Changes to a minibinder against HesB

The target is the Fe-S cluster assembly protein HesB from Paenibacillaceae.

Target sequence: MTFHVTDEAIRNFQHEWGLKEGQYVRIYAKYSGGGSDAFSVGLNVSVEPIDPAIVKTIGGYRFFVEKSDEWIIRDARLSIDSGQEGIFFKL

Starting binder sequence: RTLLEVVRALLSPQDLRDFGEFARLSLSGKAKPPASTRRLAISIFALAYAQNPEYAPDPDDDEHNRRMSIDNYAVLQQIAAESAAQ

Predicted structure:
């Protein structure tokens, strides 16, 4: 799995989310209900990795995906970006 | 009942083969699973959650959400192993 985090998203994390340098950011499979499209992508900044498939340091933040999440979201060439409504995901 | 037992109860013999293919390919990471097998696997987990809400991830409870992600992965691993043993 690969993913990208834009400079705009890094600035939003710093200014709107108040993230500190070295902070972990979990990228996870977010359950939203429904059938075959029941999962989307979410972020959680309150946890540390347990058994990650990937860890990347981008803009001073440590983004990670757990093995337990990767199998659901692996097909996405994920981009974490920021716009007028804040953080959003491109798949 | 465990999440594995719930998931098994939802799988016909035909669906077990497709779920197992999805599980094997997903865990290996070497090839993209067929879209139909992914749709089946995700639908089975969604149905299991609808019937057993205690297994559904909860975005307001990080500890529960993390545990359910681990349990989902364990189910995937077990089904892949059972499928390969056939």
């Amino acid at each position: 799995m690969t993913f990208h985090v834009t400079d705009e998203a890094i600035r939003n994390f710093q200014h709107e989310w108040g993230l500190k340098e070295g902070q972990y950011v979990r990228i996870y499979a977010k359950y939203s209900g429904g059938g075959s499209d029941a999962f989307s992508v979410g972020l959680n900044v309150s946890v540390e990795p347990i058994d990650p498939a990937i860890v990347k340091t981008i803009g001073g933040y440590r983004f990670f995906v757990e093995k337990s999440d990767e199998w659901i979201i692996r097909d996405a060439r994920l981009s974490i970006d920021s716009g007028q409504e804040g953080i959003f995901f491109k798949l | 009942r465990t999440l594995l037992e719930v998931v098994r109860a939802l799988l016909s013999p035909q669906d077990l083969r497709d779920f197992g293919e999805f599980a094997r390919l997903s865990l290996s990471g070497k090839a993209k699973p067929p879209a139909s097998t992914r749709r089946l696997a995700i639908s089975i987990f969604a149905l299991a959650y609808a019937q057993n809400p205690e297994y559904a991830p909860d975005p307001d409870d990080d500890e529960h959400n993390r545990r359910m992600s681990i349990d989902n992965y364990a189910v995937l691993q077990q089904i892949a192993a059972e499928s390969a043993a056939q």

All structures and binding effects described here are computed predictions, and none has been measured.

The first mutant combines I to V at position 42 with S to D at position 69. Introduced into this binder, they are predicted to impair binding severely relative to the parent, meaning the best design so far. In the parent, I42 on helix 3 rests against target S36, A38, F39 and I72, while S69 on helix 4 hydrogen-bonds to target D69. The mutant cannot be placed reliably. Valine may underfill the contact and aspartate may repel target D69, but their effects are not separated.

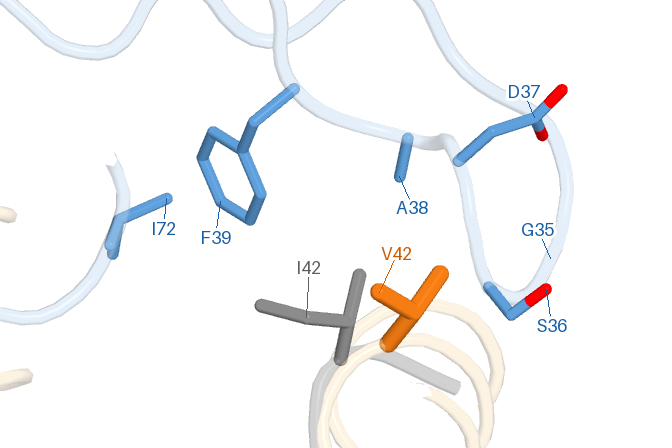
I to V at position 42, overlaid on the parent's pose, with the old side chain gray, the new one orange and target residues including S36, F39 and I72 blue. Throughout, dashed lines are the polar contacts of just the one model drawn; some don't hold up in repeat predictions, and the text doesn't count them.

The binder is next modified through P to E at position 59, and its predicted affinity falls. This loop proline has no steady partner, whereas glutamate lies against target K30. Elsewhere, binder R39, I42 and S43 lose their contacts with target S36. Removing proline may loosen the loop, though the cause is uncertain.

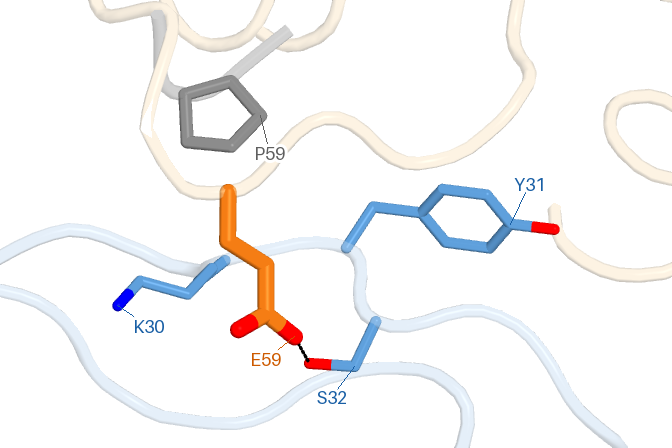
P to E at position 59, beside target K30, Y31 and S32.

L to K at position 76 is worth a look, because it greatly impairs modelled binding. The helix 4 leucine sits against target W71, and with lysine no dependable pose emerges. A flexible, charged side chain is probably a poor substitute for a hydrophobic one on this ring.

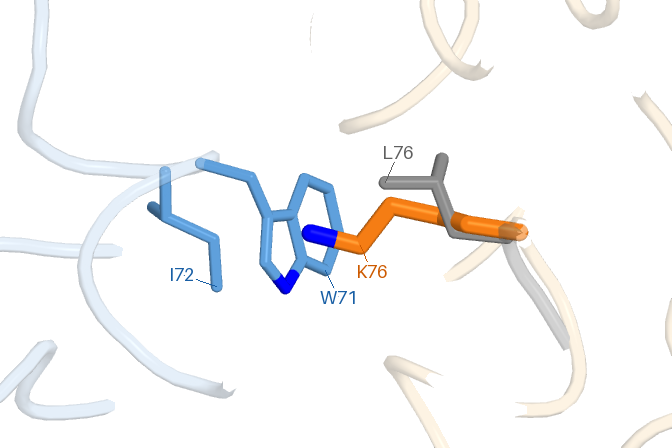
L to K at position 76, overlaid on the parent's pose near target W71 and I72.

With K to S at position 32, the binder's computed grip is looser than before. The loop lysine lies along target D75, which serine hardly reaches, and the same contacts with target S36 disappear. Lysine's length and positive charge plausibly suit its acidic neighbour.

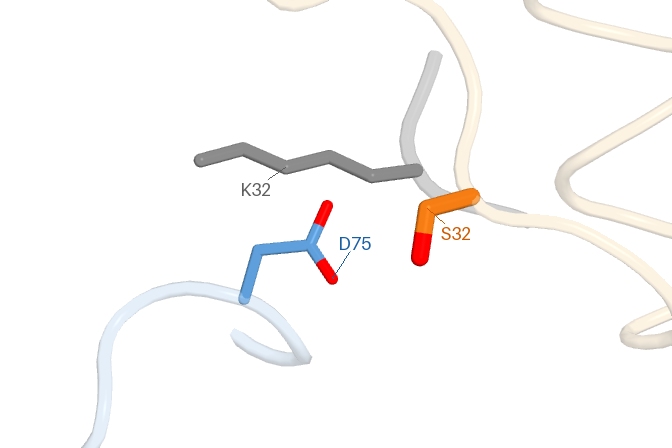
K to S at position 32, next to target D75.

Pairing F to L at position 45 with S to H at position 69 badly compromises predicted affinity. In the parent, F45 on helix 3 meets target W71 and S69 hydrogen-bonds to target D69. The mutant's placement is uncertain. Lost aromatic surface, crowding by histidine or both could be responsible.

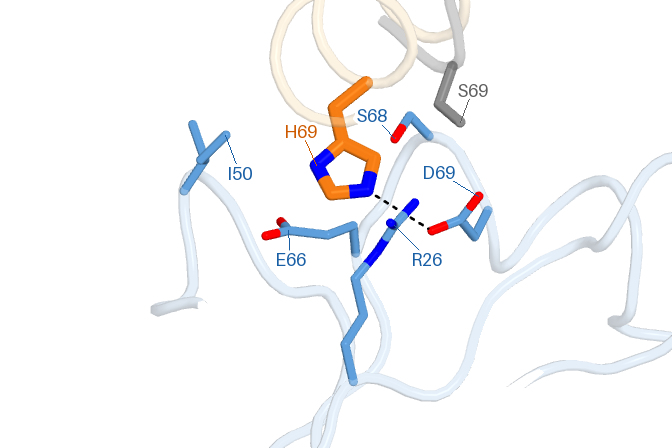
S to H at position 69, among target R26, E66, S68 and D69.

If D to E at position 71 is tested, it is expected to come out about level with the parent. Neither acid at this helix 4 position contacts the target steadily. Binder S26 and L27 gain contacts with target W71 and R74, respectively, while binder A46 and Y73 lose theirs with target G35 and W71. These shifts may offset one another, and the change is not kept.

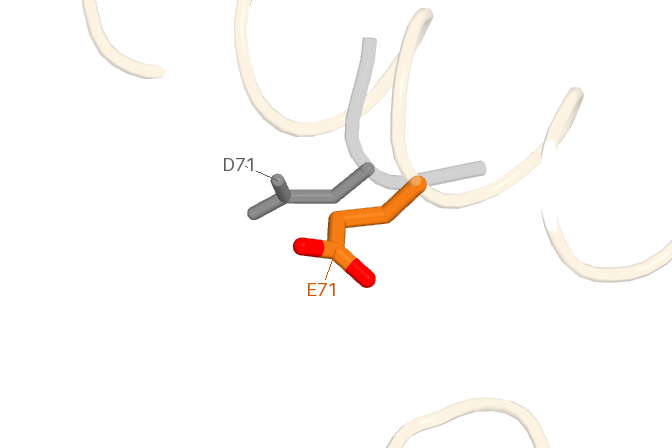
D to E at position 71, with no target residue close enough to draw.

Introduced together, R to E at position 66 and Y to W at position 73 sharply impair predicted binding. Both sit on helix 4. Despite the like charge of target R26, binder R66 packs against it and target V47 and I50, hydrogen-bonds to the target's E48 backbone and forms a salt bridge with target E66. Binder Y73 covers target K67, S68 and W71. No trustworthy pose remains. Glutamate would likely turn the salt bridge into repulsion, although the bulkier tryptophan may also matter.

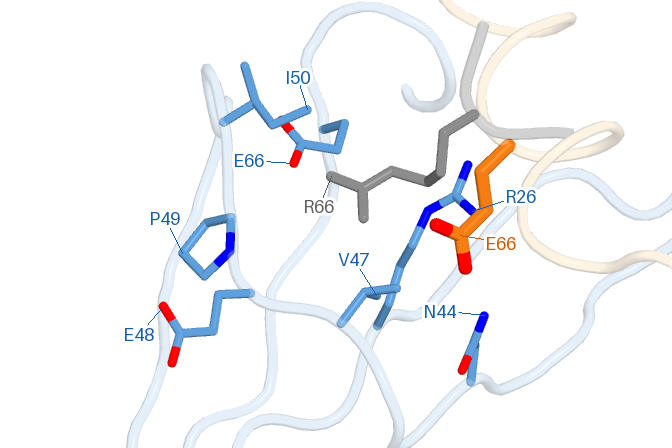
R to E at position 66, overlaid on the parent's pose near target R26, E48, I50 and E66.

With the change of K to L at position 32, computed affinity falls. Lysine lies against target D75, but the leucine mutant has no reliable placement. Since both serine and leucine trail lysine, charge or reach may matter more here than bulk.

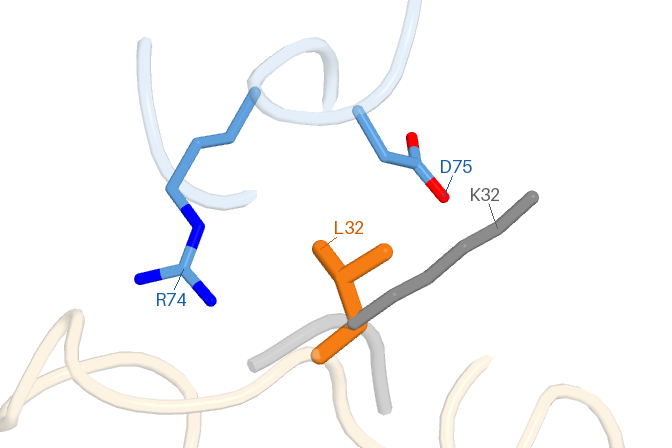
K to L at position 32, near target R74 and D75.

N to T at position 65 with Y to D at position 73 greatly weakens predicted binding. On helix 4, N65 has no steady partner, while Y73 spans target K67, S68 and W71. The model cannot settle on a pose. Trading that broad ring for a small acid is a plausible cause, but threonine's share is unknown.

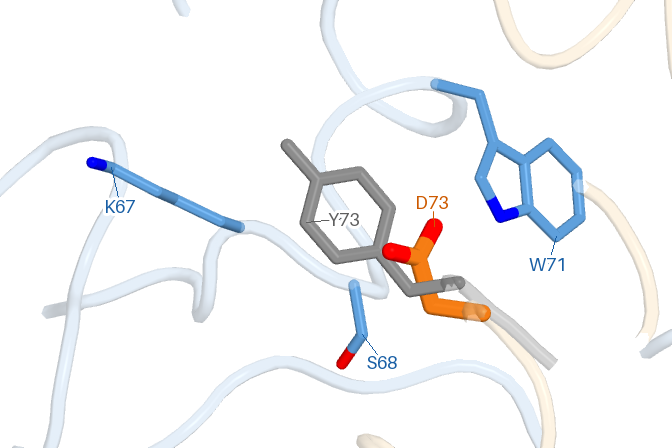
Y to D at position 73, with target K67, S68 and W71.

The mutant with R to K at position 38 and Y to L at position 55 has a tighter predicted grip and becomes the parent. On helix 3, R38 hydrogen-bonds to the backbone of target I72. Lysine keeps that bond, adds one to the target's W71 backbone, packs against I72 and forms a salt bridge with target D75. Loop position 55 has no steady contact either way. Binder A56 and M68 now meet target Y31, and M68 also meets target F39. Lysine seems well suited to these backbone oxygens and the acid, but neither change is tested alone. The target S36 contacts vanish here too, so their loss need not be harmful.

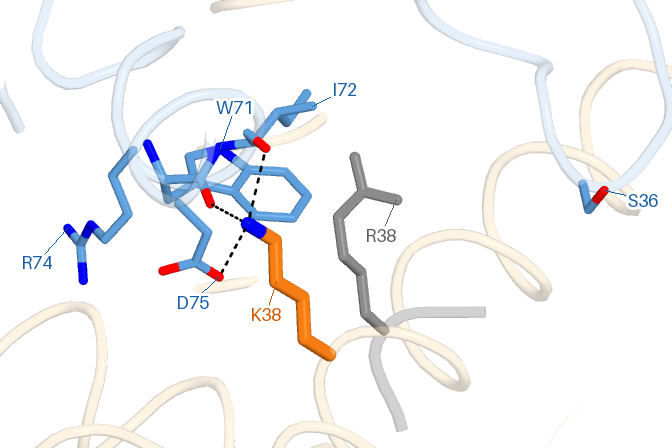
R to K at position 38, with target W71, I72, R74 and D75.

S to V at position 69 severely compromises modelled affinity. Serine touches target S68 and hydrogen-bonds to target D69, while valine yields no convincing pose. This change stands alone, so it suggests that the site favors a small hydroxyl over a branched hydrophobic group.

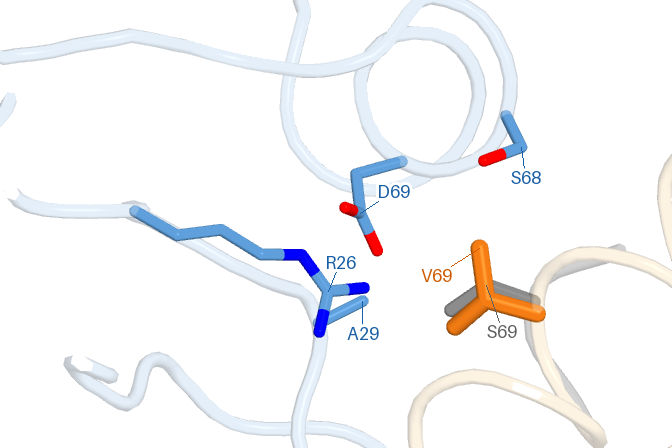
S to V at position 69, near target R26, S68 and D69.

A to E at position 50 with P to E at position 59 is expected to come out ahead of the parent, and both carry forward. On helix 3, alanine grazes target Y31, and glutamate also brushes target G34 and G35. Position 59 gives up its faint contact with target K30, and binder F45 leaves target W71. These contacts do not explain the gain. E59 alone was unfavorable in the earlier parent, so its effect may depend on context or be outweighed by E50.

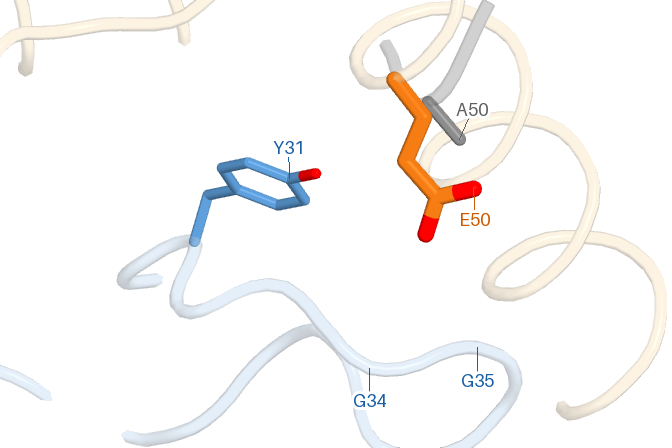
A to E at position 50, beside target Y31, G34 and G35.

When Y to L at position 49 and E to A at position 50 are introduced, predicted binding weakens. Leucine on helix 3 still meets target Y31, as tyrosine does, while alanine loses the light touches on target G34 and G35. An aromatic partner may suit target Y31 better, but undoing E50 could also account for the decline.

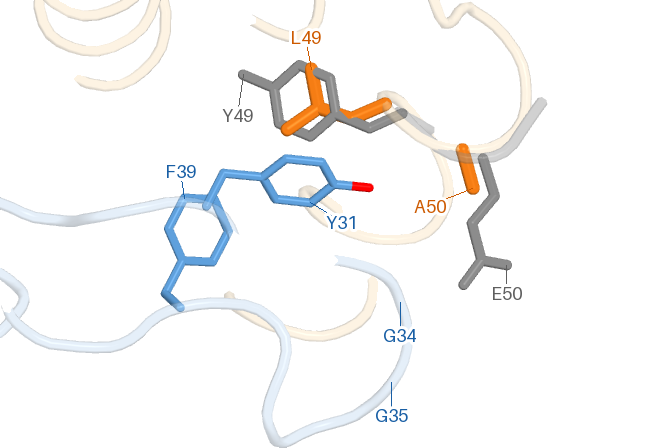
Y to L at position 49 and E to A at position 50, with target Y31, G34, G35 and F39.

The binder is then modified through A to L at position 56 and S to L at position 69, and its computed affinity falls. The loop alanine rests on target Y31, whereas leucine finds no steady partner. In this parent S69 hydrogen-bonds to target R26 and D69, while leucine only skims R26. That fits a preference for serine, though either change could contribute.

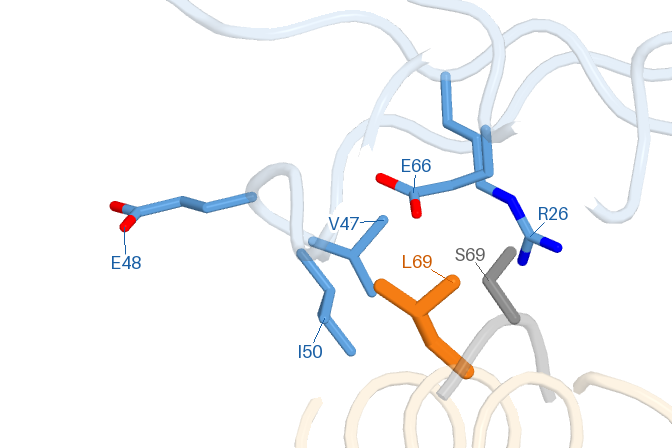
S to L at position 69, with the parent overlaid on the new pose near target R26, I50 and E66.

D to E at position 62 with N to D at position 72, both on helix 4, greatly impairs predicted binding. Glutamate keeps aspartate's hydrogen bond to target N44 and adds packing there. Binder N72 grazes target F39 and W71, and its replacement only W71. Binder A56 and M68 leave target Y31, and binder F45 shifts from target F39 to W71. New links from binder E59 to target K30 and binder S69 to target S68 evidently do not compensate. A charge beside aromatic rings may be costly, or the longer acid may displace the helix.

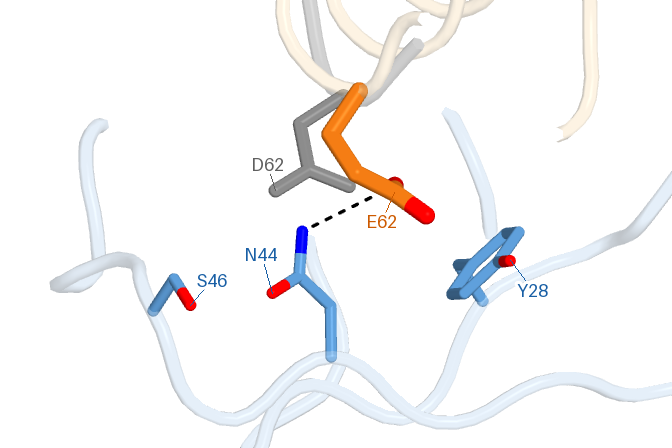
D to E at position 62, with target Y28, N44 and S46.

E to A at position 63 boosts predicted affinity and is kept. Neither side chain at this helix 4 position contacts the target steadily, so the effect appears indirect. Binder D62 trades its hydrogen bond to target N44 for a salt bridge with target R26, binder N65 gains a hydrogen bond to target Y28, and binder R66 leaves target V47. Removing a charge from this acidic stretch may let its neighbours settle differently.

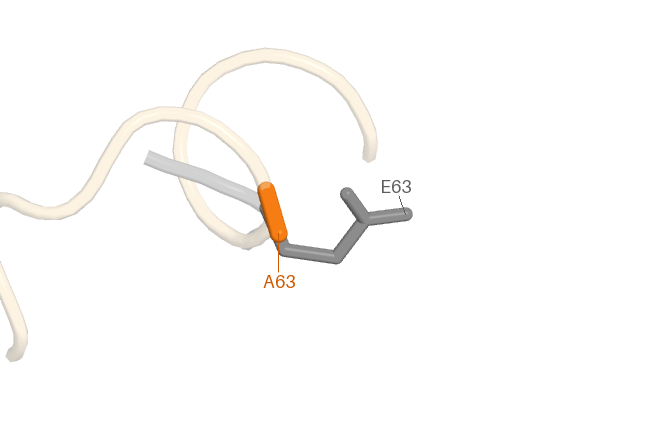
E to A at position 63, with no target residue near enough to show.

This last mutant is the best overall and is predicted to bind far better than the start. It carries R to K at position 38, A to E at 50, Y to L at 55, P to E at 59 and E to A at 63.

Final binder sequence: RTLLEVVRALLSPQDLRDFGEFARLSLSGKAKPPASTKRLAISIFALAYEQNPELAPDEDDDAHNRRMSIDNYAVLQQIAAESAAQ

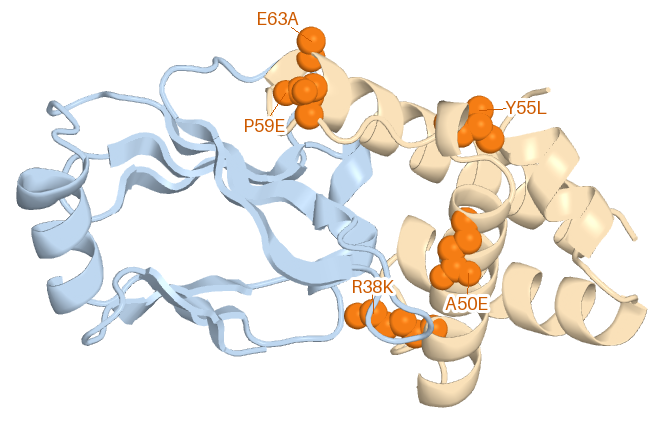
The final complex, with the target pale blue, the binder pale orange and side chains that differ from the start as orange spheres.

The predictions favor hydrophobic cover for the target's aromatic residues: binder F22, I42 and L76 on target W71, binder I42 and F45 on target F39, and binder Y49, A56 and M68 on target Y31. Binder Y73 adds a broad ring over target K67 and S68.

Around that core, they favor matched polar groups. These include lysines at binder positions 32 and 38, the latter pairing with target D75, aspartates at 60 and 62 for target K30 and R26, asparagine at 65 for target Y28, arginine at 66 for target E66, and serine at 69 for target R26 and D69. Alanine is preferred to glutamate at binder position 63.

The clearest things to avoid in the binder are lysine at 76, valine at 69, and serine or leucine at 32. Paired changes also caution, less decisively, against other replacements at 69, smaller side chains at 42, 45 and 49, and acids at 66, 72 and 73.